The target was a polypeptide N-acetylgalactosaminyltransferase from the fish Haplochromis burtoni, a member of the enzyme family that initiates mucin-type O-glycosylation. The site combined helices, strands and loops, with aromatic and aliphatic side chains lying among polar and charged groups. All structures and effects on binding described here were predicted by computation, and none was measured in a laboratory.

Target sequence, possibly a single domain of the enzyme: MVDIGDVSQRKELRETLKCKPFKWYLENVYTSLSTWDNMLGYGVLRNDLLKSHCVDQGSVPGNIPILHECHFQQPQHCYYNTDGEIIIGGIASHNYNSDRCLVDPGSGSSPTLQDCPLAKTNELHMHWDFKQGQAIINKATNRCLEIVQGANFYYELIIQQCSGQSWRIEHLVTSF

Starting sequence of the 64-residue minibinder: SNEPLTPKQIDIIERVFFFINGYDPEKMKDKFEDFVKEKSGKEVEDLTKDEFLDYLEEFYDEIQ

Structure prediction before any mutation:
């Protein structure tokens, strides 16, 4: 039986959730959250150069994150932890049935989103040095997550040599 | 296990749960903790895990 992509998985998951008590849903969210004792920040992730836009998981299906006008829904939910991982598109996303981590492929200007466990197993460049109000720097490549203005007033989310751009995540678990 | 949640676990679960569901996490955390105190006479850190989840569900149902 061939899974025809994210549409089939979302539809099946939606039907399953419809039939289960709300407590079951909370317990599944809680299980996810209990593995995140190392969380440093969560919420929408914004660049100081363009505060109206948020990092977004992008097209479904797809693995290219984008910069999109902020709507604060699950595609724009980001998390950062003490391991240096940046999760984009929500915890255990219904679209992908896993957490997806920001990766610098090491070449080109396009970041990607990869399944976090798989990215870890494959030793992808998924670890970022980030402090509130400062640059987001890949620990392996020393390149920065940045934005650039493209055609027609669109801003692109890219990876490039650090130029001093700064980022803020909406909520800090600790007050730093 | 069904051990009581630690204060850090409670804080993170409350904040992230309300954030995921589209609410202001700081404001709703405070309202939820007031709800628990009113309903049970206990603080959230004195609840068992199952009690905490039951009250969170009850509170969520009321604010819909």
């Amino acid at each position: 039986m061939v899974d025809i992509g994210d549409v089939s998985q979302r539809k099946e998951l939606r039907e399953t959730l419809k039939c289960k008590p709300f407590k079951w849903y909370l317990e599944n969210v809680y299980t996810s959250l209990s593995t995140w004792d190392n969380m440093l920040g969560y919420g929408v992730l914004r660049n100081d150069l363009l505060k109206s836009h948020c990092v977004d998981q992008g097209s479904v299906p797809g693995n290219i994150p984008i910069l999109h006008e902020c709507h604060f829904q699950q595609p724009q939910h980001c998390y950062y932890n003490t391991d240096g991982e940046i999760i984009i598109g929500g915890i255990a996303s219904h679209n992908y049935n896993s957490d997806r981590c920001l990766v610098d492929p090491g070449s080109g200007s396009s970041p990607t989103l990869q399944d976090c466990p798989l990215a870890k197993t494959n030793e992808l460049h998924m670890h970022w040095d980030f402090k509130q109000g400062q640059a987001i720097i890949n620990k392996a490549t020393n390149r920065c997550l940045e934005i650039v203005q493209g055609a027609n007033f669109y801003y692109e989310l890219i990876i490039q040599q650090c130029s001093g751009q700064s980022w803020r995540i909406e909520h800090l678990v600790t007050s730093f | 296990s069904n051990e009581p949640l630690t204060p850090k676990q409670i804080d993170i679960i409350e904040r992230v749960f309300f954030f995921i569901n589209g609410y202001d996490p700081e404001k709703m955390k405070d309202k939820f903790e007031d709800f628990v105190k009113e309903k049970s006479g206990k603080e959230v850190e004195d609840l068992t895990k199952d009690e905490f989840l039951d009250y969170l569900e009850e509170f969520y149902d009321e604010i819909q």

The binder had three helices. Helix 1 made most of the contacts, lying against target residues that included Y30, M39, Y42 and H77, while helix 3 met the target's F22 and L26. Each design was made from, and compared with, the current lead, meaning the best design so far and initially this starting sequence.

The first design, L5I/Y60I, was disfavored by the calculation. The binder's L5, in a loop, had made no steady target contact, whereas Y60 in helix 3 had rested on the target's F22. The variant could not be placed reliably on the target. Loss of the aromatic pairing was a plausible cause, although the two swaps were not tested separately.

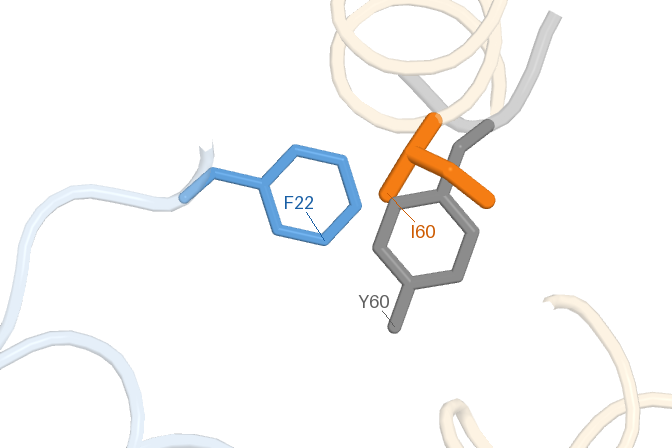
The Y60I swap beside the target's F22, with the old side chain gray, the new one orange and the target blue, as in all the close-ups. These views use one predicted model apiece and draw its polar contacts as dashes; a bond that most other predictions lack is treated as absent in the text.

F17S/F19I, both in helix 1, was also disfavored. The binder's F17 had lain against the target's F22 and L26, and its F19 against the target's Y42, G43, H77 and H171. No dependable binding geometry emerged, perhaps because removing both rings reduced the nonpolar cover of separate patches at once.

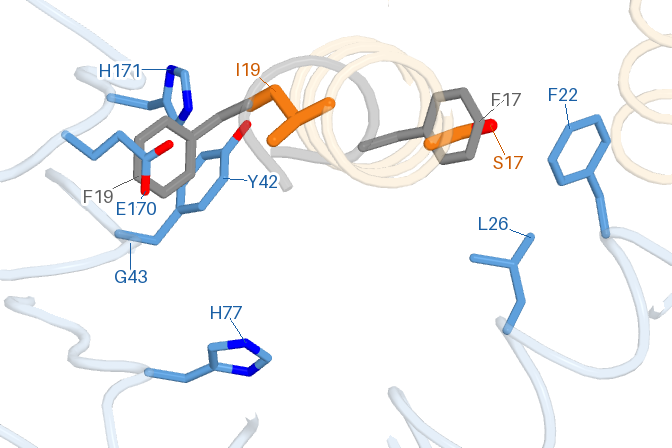
F17S/F19I with the target's F22, L26, Y42, H77 and H171.

The calculation disfavored R15E/D61E. In helix 1, R15 had leaned on the target's Y42 and hydrogen-bonded to the backbone of its L172, while D61 in helix 3 had no regular partner. Glutamate ordinarily cannot donate such a bond and reverses the charge, which may have mattered, but the variant's position was too uncertain to tell.

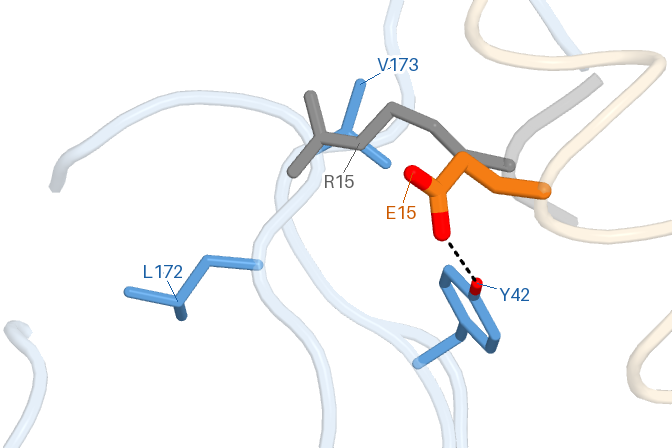
R15E near the target's Y42, L172 and V173.

R15E/V16I was likewise disfavored against the current lead. Alongside the same charge reversal, it enlarged V16, a helix 1 residue nestled against the target's M39, Y42 and Y79. The complex was again poorly defined. The repeated result cast suspicion on glutamate at binder position 15, though crowding by isoleucine remained possible.

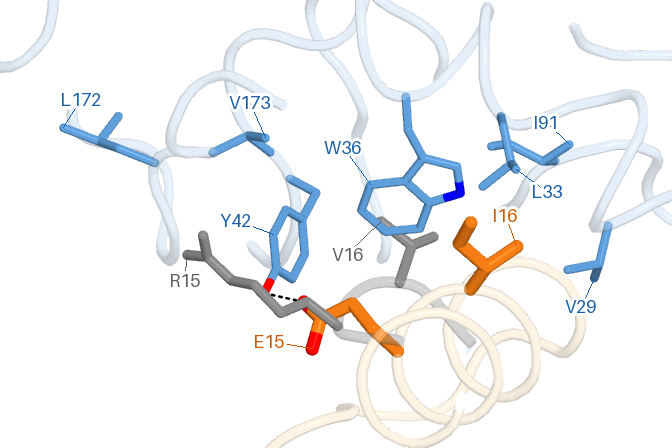
R15E/V16I among the target's L33, W36, Y42, I91 and L172.

With R15K/E57K, the calculation showed no clear preference, and the current lead was kept. The binder's K15 only grazed the target's Y42 and lacked arginine's backbone hydrogen bond. In helix 3, K57 retained glutamate's contact with the target's F22 but not with its L26. Neither that hydrogen bond nor a negative charge at binder position 57 appeared essential.

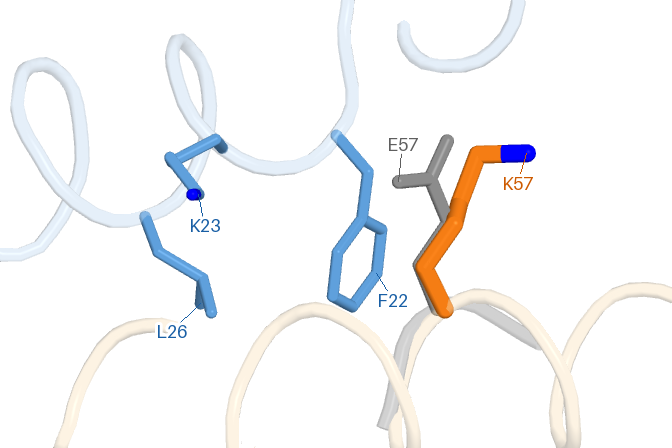
E57K beside the target's F22, K23 and L26.

R15M/F19S came out about level with the current lead and was not carried forward. The binder's M15 lay against the target's Y42 and H171, while S19 kept only Y42 among the former ring's target partners. The binder also shifted, bringing its K8 onto the target's V173 and its V16 onto the target's I91. These gains may have offset the loss of the ring.

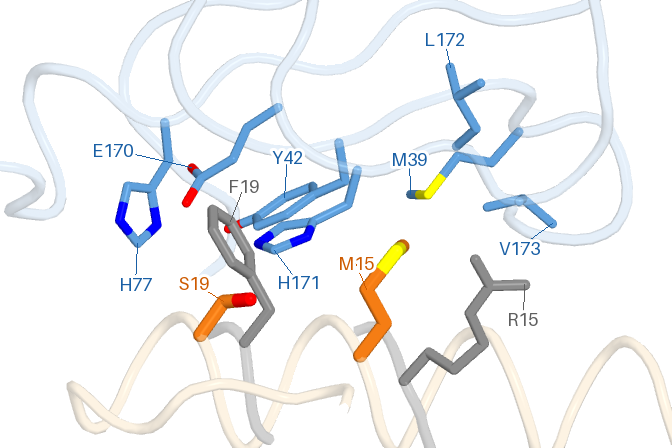
R15M/F19S with the target's M39, Y42, H77 and H171.

The pair K8R/F19L was disfavored by the calculation. K8, in helix 1, had touched the target's D37 and hydrogen-bonded to its backbone, and the binder's F19 had covered the patch around the target's Y42 and H77. The swaps preserved charge and hydrophobicity, respectively, yet gave no trustworthy complex, suggesting that shape mattered at one position or both.

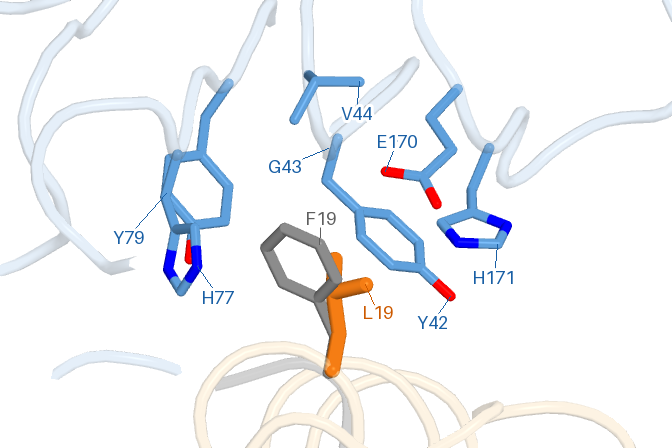
F19L, laid onto the earlier design's pose, with the target's Y42, G43, H77 and H171.

F19Y/I20E was favored by the calculation, and both swaps passed into the current lead. The binder's Y19 kept the phenylalanine's contacts. Its helix 1 neighbor I20 had merely brushed the target's Y25, H77 and Y79, whereas E20 settled against the target's Y30, H77 and Y79 and hydrogen-bonded to Q74, H77, Y79 and the backbone of I91. The binder's V16 also reached the target's Y30. Glutamate seemed to satisfy polar groups that isoleucine could not, although its contribution was not isolated.

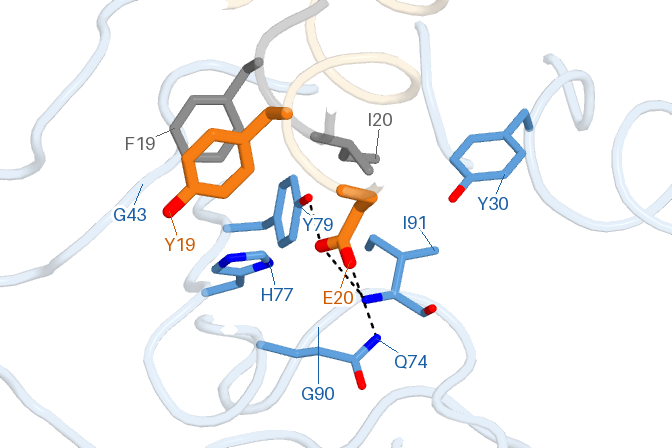
F19Y/I20E with the target's Y30, Q74, H77, Y79 and I91.

The calculation disfavored R15L/Y19E. Both original binder residues had rested on the target's Y42, with the tyrosine extending across its G43, H77 and H171. No reliable arrangement was found for the variant. Trading a ring for a carboxylate near the target's acidic E170 could have been costly, but the leucine's own effect was unresolved.

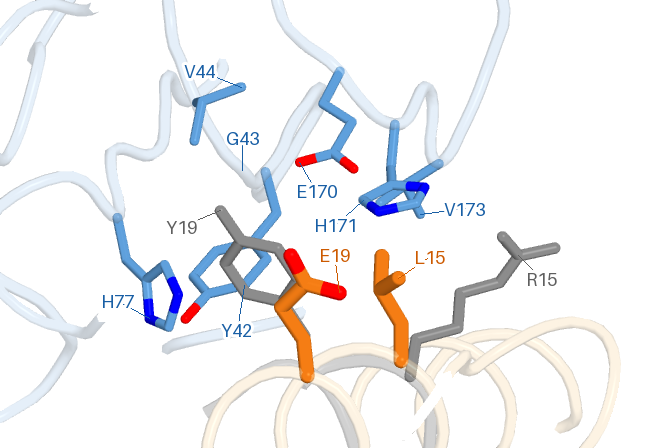
R15L/Y19E near the target's Y42, H77, E170 and H171.

E20D/D54E was disfavored as well. It shortened the binder's glutamate that bonded to the target's Q74, H77 and Y79, and lengthened the helix 3 aspartate that formed a salt bridge with the target's K23. The charges were unchanged, yet the binder's placement became uncertain, so the reach of one or both carboxylates probably mattered.

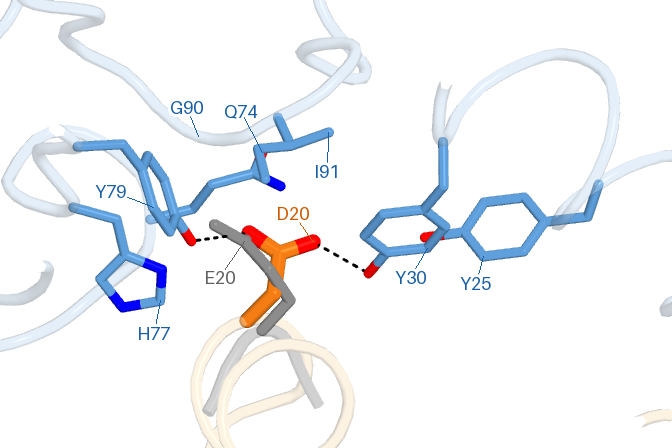
E20D among the target's Y30, Q74, H77 and Y79.

I12V/R15F proved disfavored relative to the current lead. There, I12 in helix 1 had contacted the target's W36, D37, M39 and V173, and the binder's R15 had lain on the target's Y42. A rigid phenyl ring may have fitted less readily than a flexible chain, but without a credible complex the cost could not be assigned to either swap.

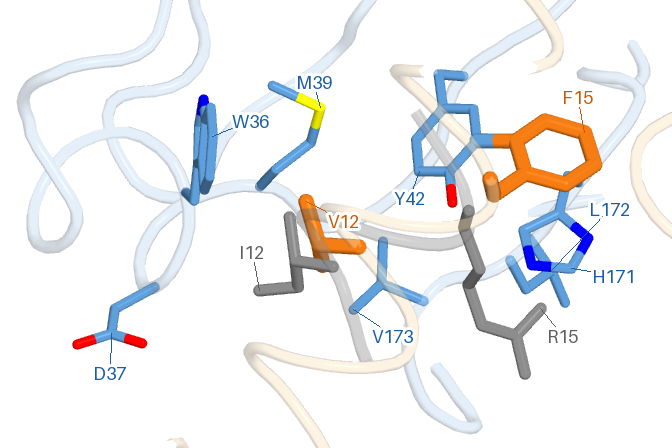
I12V/R15F with the target's W36, M39, Y42 and V173.

The calculation also disfavored F59W/Q64P. Neither phenylalanine nor tryptophan at position 59 of helix 3 held a steady target contact, and proline at the binder's tail removed only a glancing touch with the target's R10. Elsewhere, the binder's V16 lost contact with the target's Y30. These small differences did not clearly explain the result.

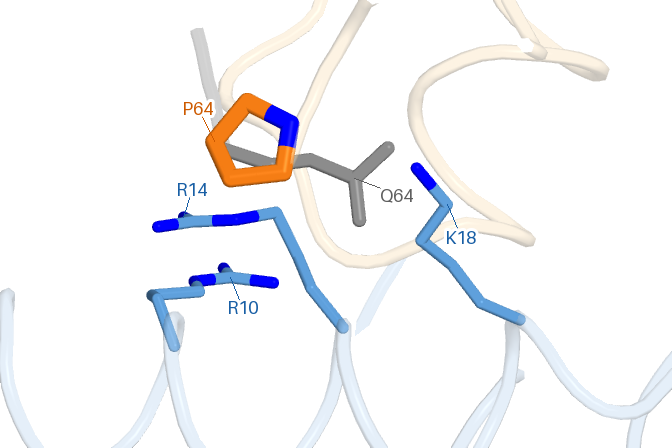
Q64P with the target's R10, R14 and K18.

Y19R/N21W was disfavored by the calculation. The binder gave up its ring against the target's Y42, G43, H77 and H171, while a bulky indole replaced N21, a helix 1 residue that had skimmed the target's R10 and Y30. Lost packing and crowding were both possible causes, since the new side chains could not be located with confidence.

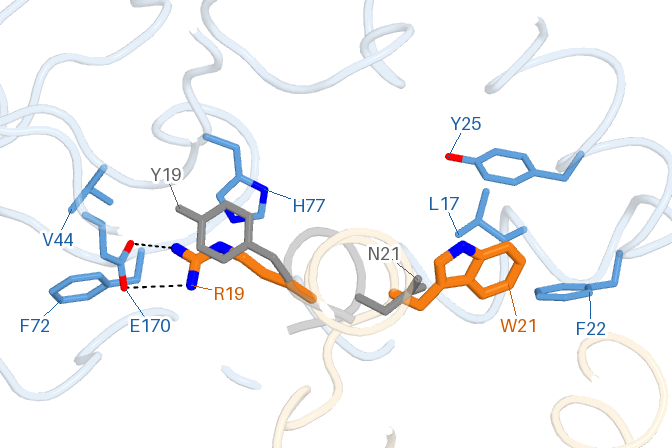
Y19R/N21W among the target's L17, Y25, F72, H77 and E170.

Y23F/L53Q was neither favored nor disfavored, leaving the current lead in place. The binder's loop residue Y23 had touched the target's I4 and R10 and hydrogen-bonded to the latter, whereas F23 made no lasting contact. In helix 3, position 53 moved from the target's E27 to its L26. A new hydrogen bond between the binder's Y19 and the target's E170 may have balanced the losses.

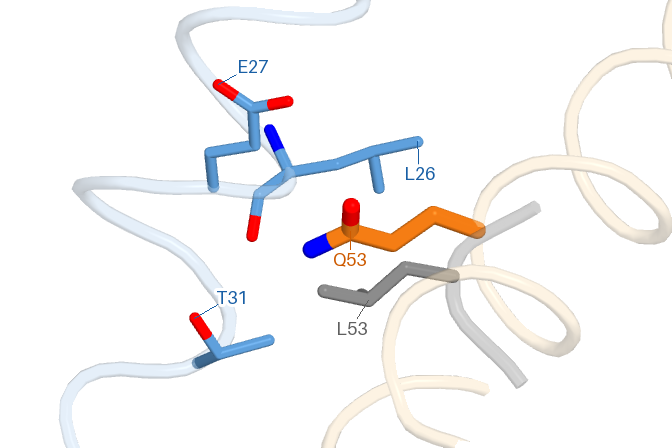
L53Q beside the target's L26, E27 and T31.

The calculation favored G22Y/L53F, which became the current lead. Where the loop glycine had offered no steady contact, the binder's Y22 lay against the target's Q73 and H77 and hydrogen-bonded to the backbone of Q74. The binder's F53 exchanged leucine's contact with the target's E27 for its L26 and Y30, more natural partners for a nonpolar ring. The bond from the binder's Y19 to the target's E170 appeared here too. Together, the new rings probably covered surface that had been underused.

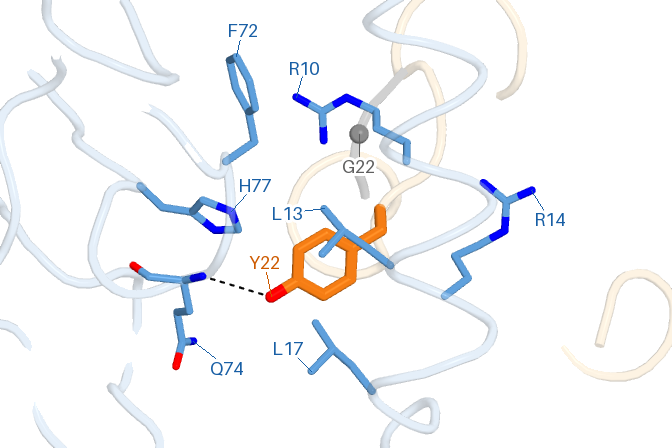
G22Y with the target's L13, R14, L17, Q74 and H77.

Q9I/N21L was strongly disfavored by the calculation. In helix 1, Q9 had only brushed the target's L33 and S34, and N21 had rested on the target's Y25. Replacing both amides with hydrocarbons left no well-defined complex. Polarity may have been needed at one or both positions, but such modest contacts did not account for so large an effect.

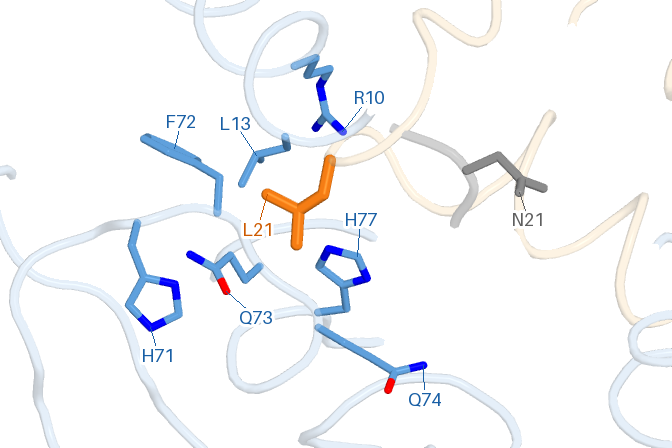
N21L, laid onto the earlier design's pose, near the target's R10, L13, F72 and Q74.

I12S/R15L was strongly favored by the calculation and took over as the current lead. The binder's I12 had contacted the target's W36, M39 and V173, while the smaller S12 sat against W36 and hydrogen-bonded to its backbone. The binder's L15 gave up a hydrogen bond that arginine had by then made to the target's Y42, but lay against both that ring and the target's H171.

Nearby, the binder's K8 gained a hydrogen bond to the backbone of the target's M39 and a contact with its V173, and the binder's Q9 reached the target's W36. In exchange, the target's Y79 lost its contact with the binder's V16 and its bond to E20, and the binder's P25 left the target's Y42. The pair seemed to let the start of helix 1 seat more closely. Leucine had also appeared in the disfavored R15L/Y19E, so its presence alone did not decide the outcome.

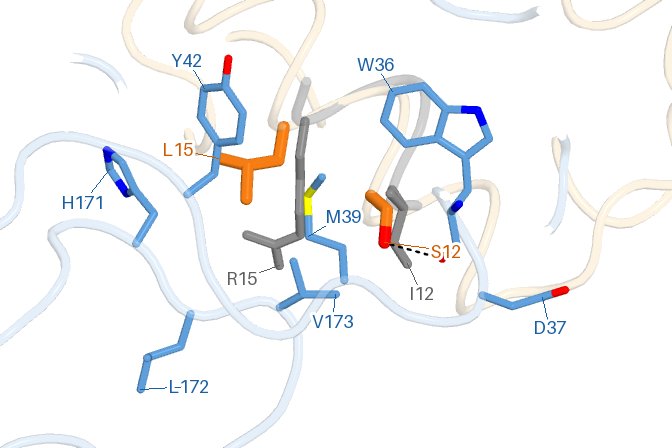
I12S/R15L with the target's W36, M39, Y42, H171 and V173.

The calculation strongly disfavored K8A/Y60S. The binder's A8 still touched the target's D37 but lost lysine's hydrogen bonds to T174 and the backbones of D37 and M39, along with the contact to V173. The binder's Y60 had rested on the target's F22 and bonded to the backbone of its K20, whereas serine scarcely reached F22. The binder's K27 and K31 also lost their bonds to the backbones of the target's G5 and D3, respectively. Shortening both side chains apparently loosened the interface well beyond the swapped positions.

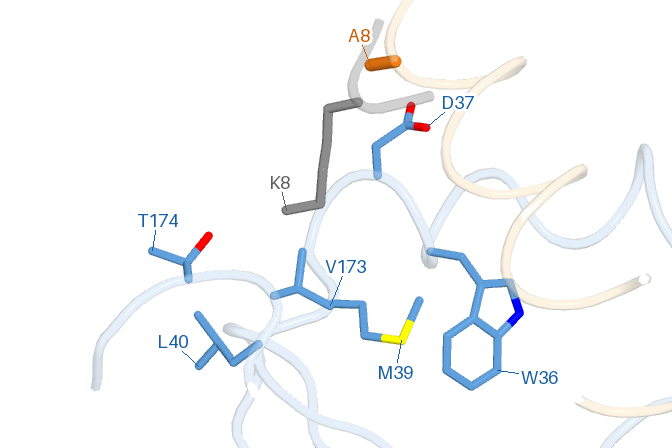
K8A beside the target's D37, M39, V173 and T174.

The best design overall therefore carried I12S/R15L/F19Y/I20E/G22Y/L53F. It was strongly favored over the starting sequence, and its interface was predicted with confidence.

Its sequence was: SNEPLTPKQIDSIELVFFYENYYDPEKMKDKFEDFVKEKSGKEVEDLTKDEFFDYLEEFYDEIQ

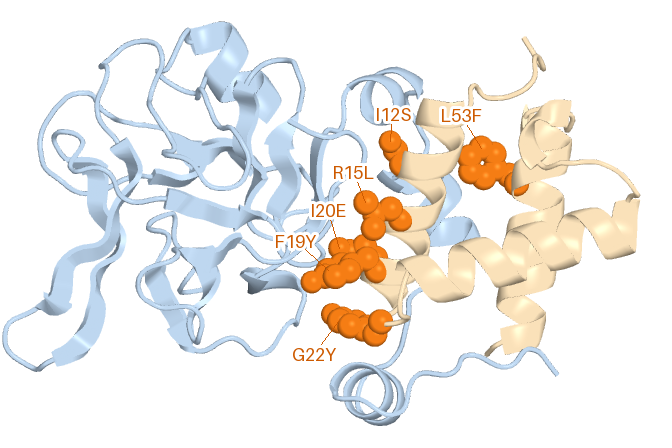
The whole final complex, with the target pale blue, the binder pale orange and the side chains that differ from the start as orange spheres.

The predictions favored a binder whose first helix matched the target's alternating polar and nonpolar patches. Lysine at position 8 and a small hydroxyl side chain at 12 bonded to the target's backbone around W36 to M39. Aliphatic residues at binder positions 15 and 16 and tyrosine at 19 surrounded the target's Y42, and phenylalanine at 17 met the target's F22, Y25 and Y30. Glutamate at binder position 20 ended up bonded to the target's Y42, Q74 and H77, and asparagine at 21 to the target's Y25. Beyond that helix, the calculation favored aromatic side chains: tyrosine at 22 between the target's R14 and H77, phenylalanine at 53 on its L26 and Y30, and tyrosine at 60 on its F22.

The predictions argued against glutamate or phenylalanine at binder position 15, charged or aliphatic residues at 19, a shorter acid at 20, hydrocarbons at 9 and 21 together, and trimming the side chains at 8, 17 or 60. Because every design changed two residues, each of these preferences was inferred from a pair of swaps and might not hold for either swap alone.